# Designing a minibinder against a bacterial ribbon-helix-helix protein

Target, a ribbon-helix-helix domain-containing protein: MTEQSHDMDQVSRSITINGRRTSIRMERSVWQSLSEIAENEEARLRDLIAMIDDIRGDNGLTASLRVFIINYYRAHSIMQPASATGGKKAGSPRIEAVLATLR

Starting binder, 68 residues: SYLVEWFRRKARRQGRSRRWLRRMLRRFGLPPPADDAAEAAAADDGAPVSPSDEAIFRSMLRSFMSQA

The site is mostly helical. It combines the target's nonpolar Met51, Ile52, Ile55, Val67, Phe68, Tyr72 and Met79 with polar Glu41, Asp54 and Asn71. The binder meets it mainly through its first and fourth helices.

All structures and changes in binding described here are predicted, not measured. Mutations are always in the binder, and each variant is compared with the reference, the best design up to that point.

## 1. p.Arg9Leu/p.Phe64Glu

What happens when binder Arg9, beside target Met79, and binder Phe64, against target Phe68, Asn71 and Tyr72, are both replaced?

The variant is a far poorer predicted binder, with no reliable placement on the target. Putting a charge among aromatic rings is probably costly, although the loss of Arg9 may also contribute.

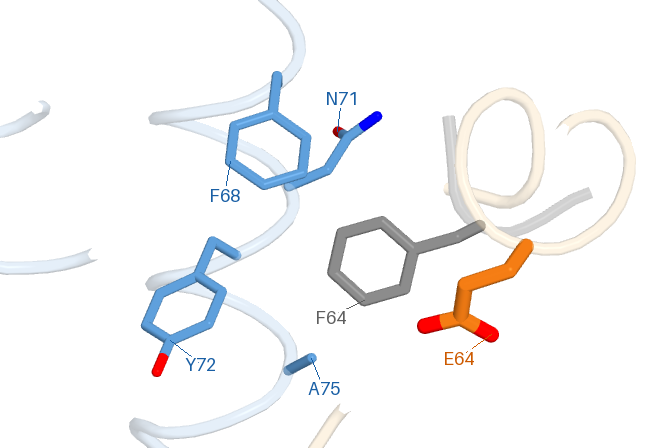
p.Phe64Glu near target Phe68, Asn71 and Tyr72, with the old side chain gray, the new one orange and target residues blue. Only one of the repeated predictions is pictured each time, with dashes for its possible hydrogen bonds; the text goes by what most predictions agree on, which may be fewer bonds.

## 2. p.Met65Gln/p.Gln67Val

Binder Met65 nestles among target Ile52, Ser64, Val67 and Phe68, while binder Gln67 only grazes Asn71, Arg74 and Ala75. What if the polar and nonpolar roles are swapped?

Predicted affinity decreases sharply, and the binding mode becomes uncertain. Glutamine is about as long as methionine, but its amide needs hydrogen-bond partners that this greasy pocket probably cannot supply. Binder Val67's part cannot be separated.

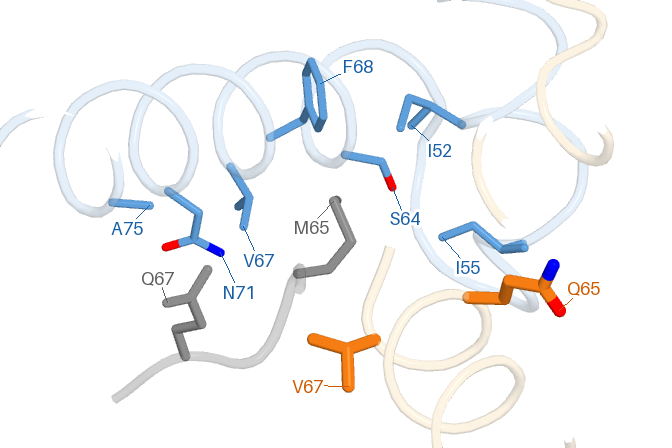
p.Met65Gln/p.Gln67Val overlaid on the earlier pose, near target Ile52, Val67, Phe68 and Asn71.

## 3. p.Tyr2Met/p.Gln67Phe

Binder Tyr2 lies along target Tyr72, Ala75, His76 and Met79, and Gln67 sits at the rim. How does the design fare with a ring removed from one and added to the other?

It is a better predicted binder and becomes the reference. Met2 keeps the backbone hydrogen bond to target Glu41 and most of the old contacts, though not His76 in this model. Phe67 rests against target Asn71, Arg74 and Ala75, and binder Trp6 reaches Met79. Covering more of the rim may explain the gain, but neither mutation is tested alone.

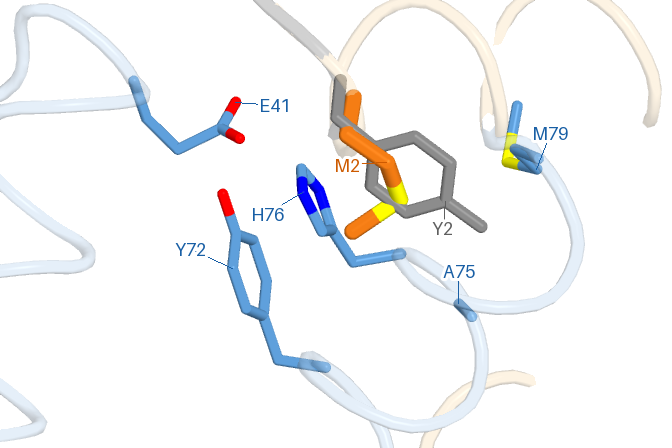
p.Tyr2Met beside target Glu41, Tyr72, Ala75, His76 and Met79.

## 4. p.Met2Trp/p.Gly29Tyr

Binder Met2 touches target Tyr72, Ala75 and Met79, and Gly29 skims Ala43 and Asp47. What do large aromatics do here?

The variant is inferior by the score. Trp2 hydrogen-bonds to target Tyr72 and reaches His76, and Tyr29 meets Asp47, but binder Glu5 loses target Met79 and binder Phe28 loses Met51. The added bulk may shift the binder, or its loop may need glycine's flexibility.

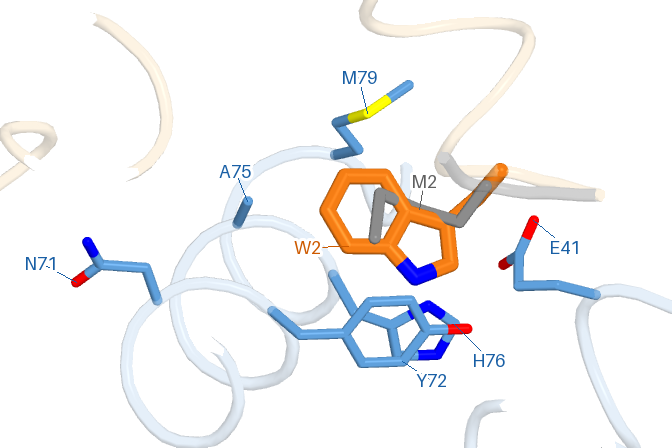
p.Met2Trp beside target Tyr72, Ala75, His76 and Met79.

## 5. p.Leu3Met/p.Ser66Met

Binder Leu3 contacts target Glu41 and Phe68, its backbone hydrogen-bonding to Glu41, while Ser66 hardly reaches Asn71. How does methionine fare at both?

Predicted affinity decreases steeply, and no dependable complex emerges. Position 3 may need a more defined shape than flexible methionine offers, or Met66 may crowd the rim.

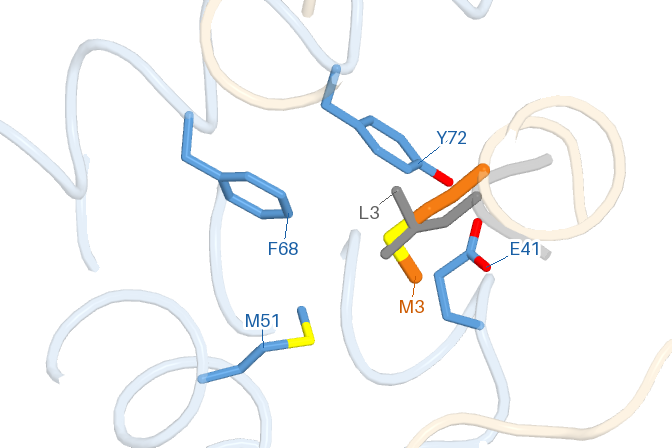
p.Leu3Met overlaid on the earlier pose, near target Glu41, Met51, Phe68 and Tyr72.

## 6. p.Leu3Ile/p.Arg58Gln

Binder Arg58 forms a salt bridge with target Asp54 and leans on Ile55. What follows if it becomes neutral while Leu3, next to target Phe68, becomes its isomer?

The result is far inferior by the score, with no trustworthy pose. Glutamine cannot form the salt bridge, and isoleucine branches closer to the backbone than leucine, which may spoil the fit. Either could be responsible.

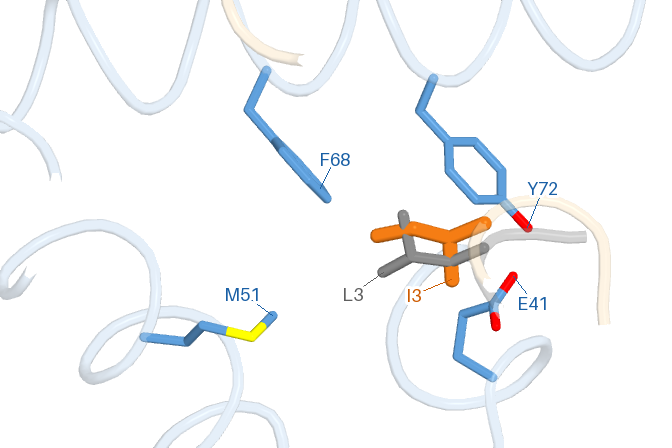
p.Leu3Ile near target Glu41, Met51, Phe68 and Tyr72.

## 7. p.Leu3Ile/p.Arg9Met

What if the same mutation of Leu3, by target Glu41 and Phe68, is paired instead with one at binder Arg9, by target Met79?

This too is a much poorer predicted binder that the model cannot place with confidence. Ile3 is shared with variant 6 and so falls under suspicion, but each variant also removes an interface arginine.

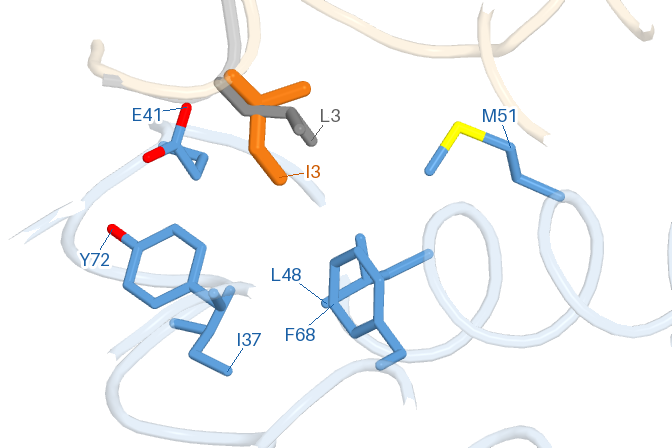
p.Leu3Ile among target Ile37, Glu41, Leu48, Met51, Phe68 and Tyr72.

## 8. p.Ser1Ala/p.Asp36Glu

Binder Ser1 hydrogen-bonds to target Glu41, and binder Asp36 has no lasting target contact. What comes of a conservative mutation at each?

Predicted affinity increases, making this the reference. Ala1 rests against Glu41, and the backbone of binder Val4 gains a hydrogen bond to it, while Glu36 stays clear of the target. Free backbone amides at a helix's start suit a carboxylate, and removing the hydroxyl may let Glu41 settle closer to them. An indirect effect of Glu36 remains possible.

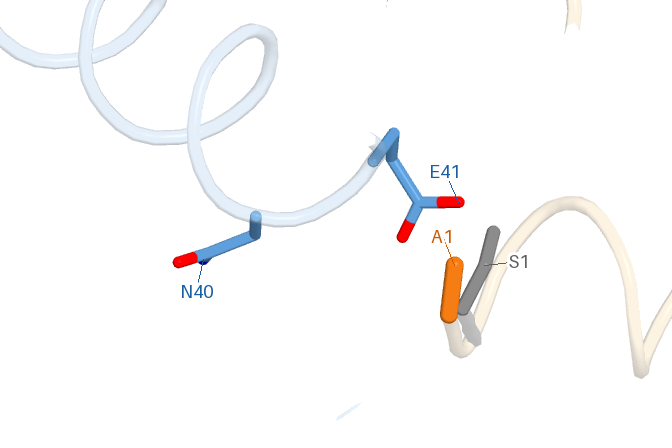
p.Ser1Ala beside target Asn40 and Glu41.

## 9. p.Phe28Tyr/p.Arg62Tyr

Binder Phe28 sits on target Met51, and binder Arg62 on Ile55. How does tyrosine serve in these places?

The variant is a far poorer predicted binder, and its position on the target is unresolved. Tyr28 may bury a hydroxyl against nonpolar surface, while Tyr62 gives up a flexible, positive side chain near an acidic stretch of the target. The two effects cannot be told apart.

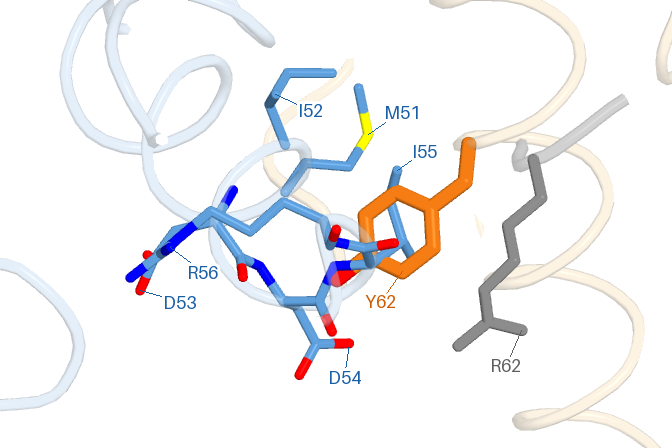
p.Arg62Tyr overlaid on the earlier pose, near target Asp53, Asp54, Ile55 and Arg56.

## 10. p.Arg58Asn/p.Met65Phe

What happens when binder Arg58, paired with target Asp54, is shortened, and Met65, in the pocket by target Ile52 and Phe68, is enlarged?

Predicted affinity decreases. Asn58 keeps target Ile55 but loses the salt bridge. Phe65 still occupies the pocket, trading target Ser64 for Ile55. Binder Val4 lets go of target Glu41, and binder Glu5 and Trp6 leave Met79. These losses suggest a shift of the first helix that outweighs small gains elsewhere.

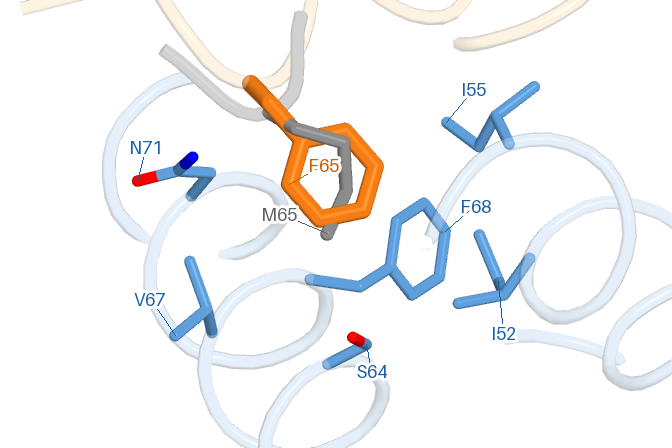
p.Met65Phe among target Ile52, Ile55, Ser64, Val67 and Phe68.

## 11. p.Lys10Glu/p.Glu54Leu

Neither Lys10 nor Glu54 of the binder touches the target consistently. What is the effect of mutating both?

The variant is superior by the score and takes over as the reference. The new residues also stay off the target. Binder Phe67 reaches target Ile78, and Arg58 lies less closely against target Asp54. These contacts do not explain the gain, which might come from the binder's own folding or charge distribution.

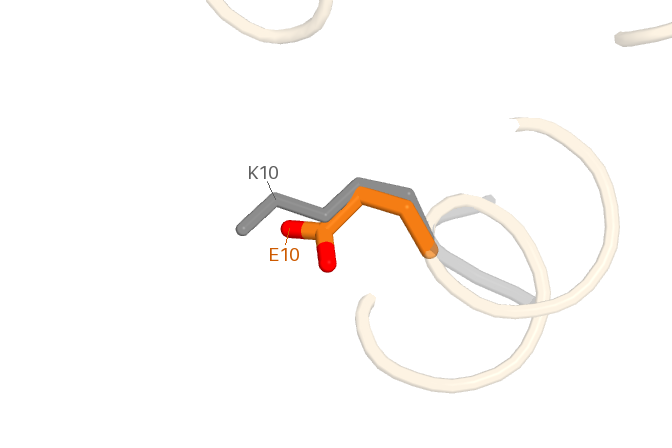
p.Lys10Glu, with no target residue near enough to draw.

## 12. p.Met65Ser/p.Phe67Leu

Binder Met65 fills the pocket by target Ile52 and Phe68, and binder Phe67 covers Asn71, Arg74 and Ile78. What do smaller residues do?

Predicted affinity decreases greatly. Ser65 retains only target Phe68 and the backbone hydrogen bond to Asn71. Leu67 moves over to target Ile55 and Ser64, and binder Leu3 loses Phe68 and Tyr72. Serine probably leaves a cavity for which the relocated leucine cannot compensate.

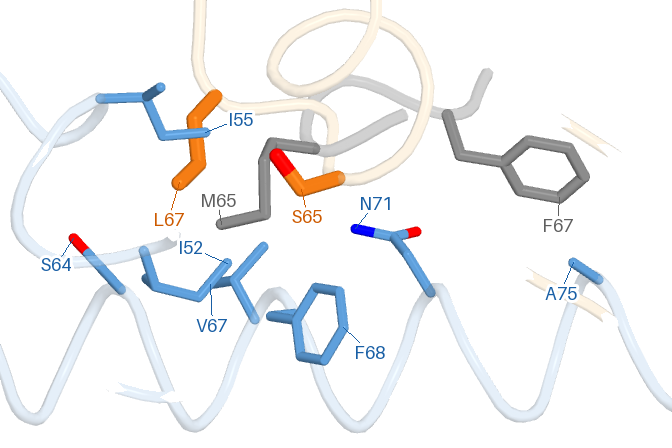
p.Met65Ser/p.Phe67Leu near target Ile52, Ile55, Ser64, Phe68 and Asn71.

## 13. p.Phe28Arg/p.Phe64Leu

Binder Phe28 touches target Met51 and Asp54, and binder Phe64 touches Phe68, Asn71, Tyr72 and Ala75. What if both rings go?

The design is far inferior by the score and yields no convincing complex. Arginine might suit Asp54 but is a poor match for Met51, and leucine lacks a flat aromatic face. Together with variant 1, this suggests that position 64 prefers a ring, though neither variant isolates it.

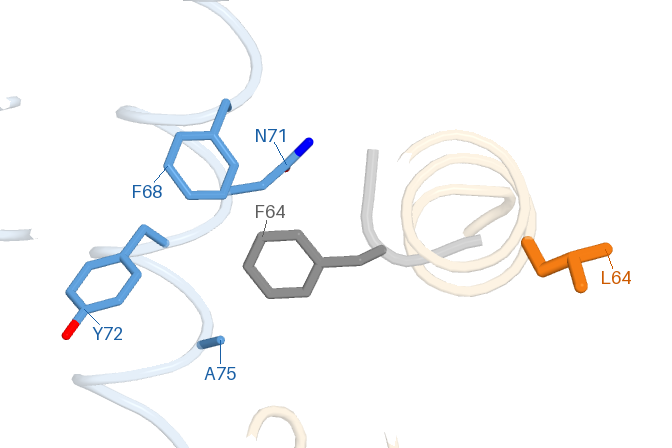
p.Phe64Leu overlaid on the earlier pose, near target Phe68, Asn71, Tyr72 and Ala75.

## 14. p.Leu3Phe/p.Phe7Leu

Binder Leu3 now contacts target Glu41, Phe68 and Tyr72, whereas Phe7 makes no regular target contact. What happens when they trade identities?

This is a better predicted binder and the new reference. Phe3 keeps those contacts, including the backbone hydrogen bond, and adds target Met51. A broad, rigid ring may fill this space better than leucine, isoleucine or methionine. Leu7 stays off the target but could help by making room within the binder.

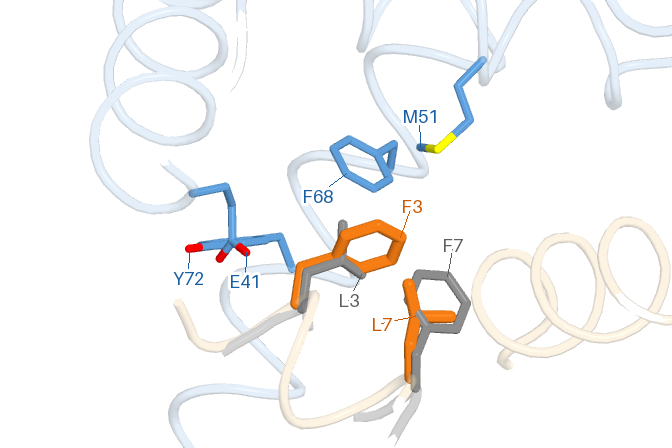
p.Leu3Phe among target Glu41, Met51, Phe68 and Tyr72.

## 15. p.Phe28Leu/p.Met65Val

Binder Phe28 lies on target Met51 and Asp54, and Met65 extends to target Ile52, Ser64, Val67 and Phe68. How do shorter nonpolar residues compare?

They give a much poorer predicted binder with no settled pose. Valine probably lacks methionine's reach and is less favorable in a helix, while leucine may cover Met51 less well. Hydrophobicity alone seems insufficient for at least one of these positions.

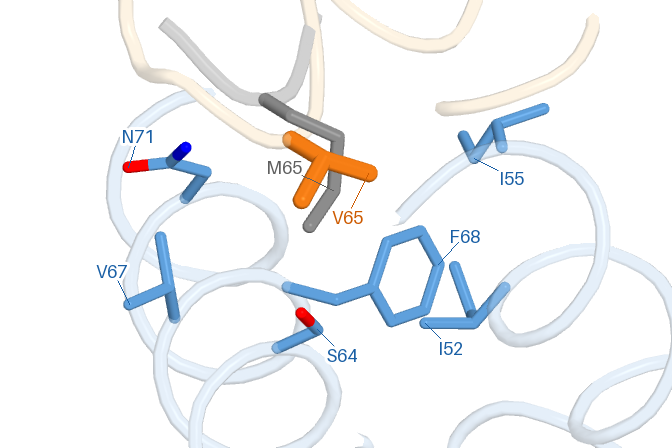
p.Met65Val near target Ile52, Ile55, Ser64, Val67 and Phe68.

## 16. p.Leu61Lys/p.Phe67Arg

Binder Leu61 rests on target Met51 and Ile55, and binder Phe67 on Asn71. What does positive charge do at each?

Predicted affinity decreases markedly, and the model finds no credible arrangement. Lys61 would bring a charge onto nonpolar surface, and Arg67 may be repelled by target Arg74. The reference stands.

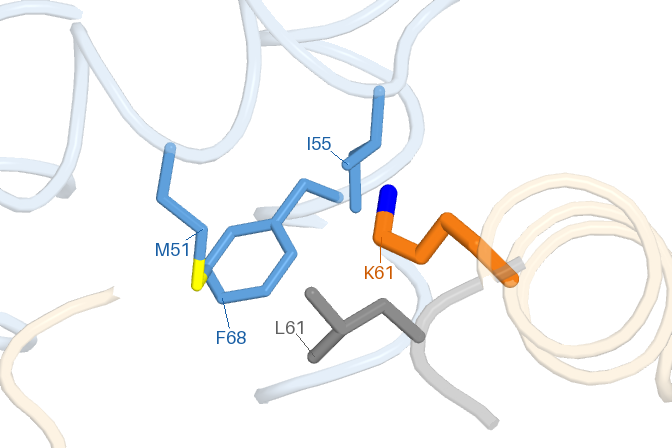
p.Leu61Lys near target Met51, Ile55 and Phe68.

## What this target wants from a binder

The best design overall is variant 14, which carries p.Ser1Ala/p.Tyr2Met/p.Leu3Phe/p.Phe7Leu/p.Lys10Glu/p.Asp36Glu/p.Glu54Leu/p.Gln67Phe. It is a far better predicted binder than the start, and its interface is modelled with confidence.

Final sequence: AMFVEWLRREARRQGRSRRWLRRMLRRFGLPPPADEAAEAAAADDGAPVSPSDLAIFRSMLRSFMSFA

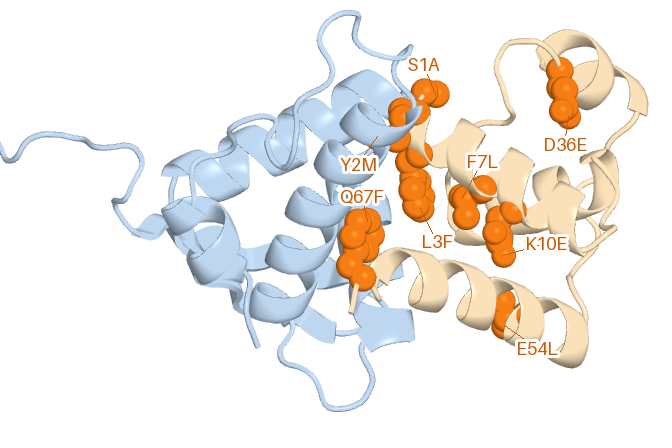
The final complex, with the target pale blue, the binder pale orange and side chains that differ from the start as orange spheres.

The predictions favor a well-fitted nonpolar core. Binder Phe3 and Phe64 supply rings against target Phe68 and Tyr72, and binder Phe28 and Leu61 cover target Met51. Binder Met65 provides a long, flexible side chain for the pocket by target Ile52 and Val67. At the edges, the favored residues are methionine at binder position 2, beside target Met79, and phenylalanine at 67, beside Asn71.

Around this core, the predictions favor backbone hydrogen bonds from binder residues 2 to 4 to target Glu41, and from 64 and 65 to Asn71. They also favor keeping the binder's arginines: Arg58 for the salt bridge with target Asp54, Arg62 by Ile55 and Arg9 by Met79.

Because every mutation comes in a pair, each single preference is an inference. Taken together, the predictions argue against polar or charged side chains at binder positions 28, 61, 64 and 65, against shrinking those at 28, 64 and 65, and against adding bulk that dislodges existing contacts.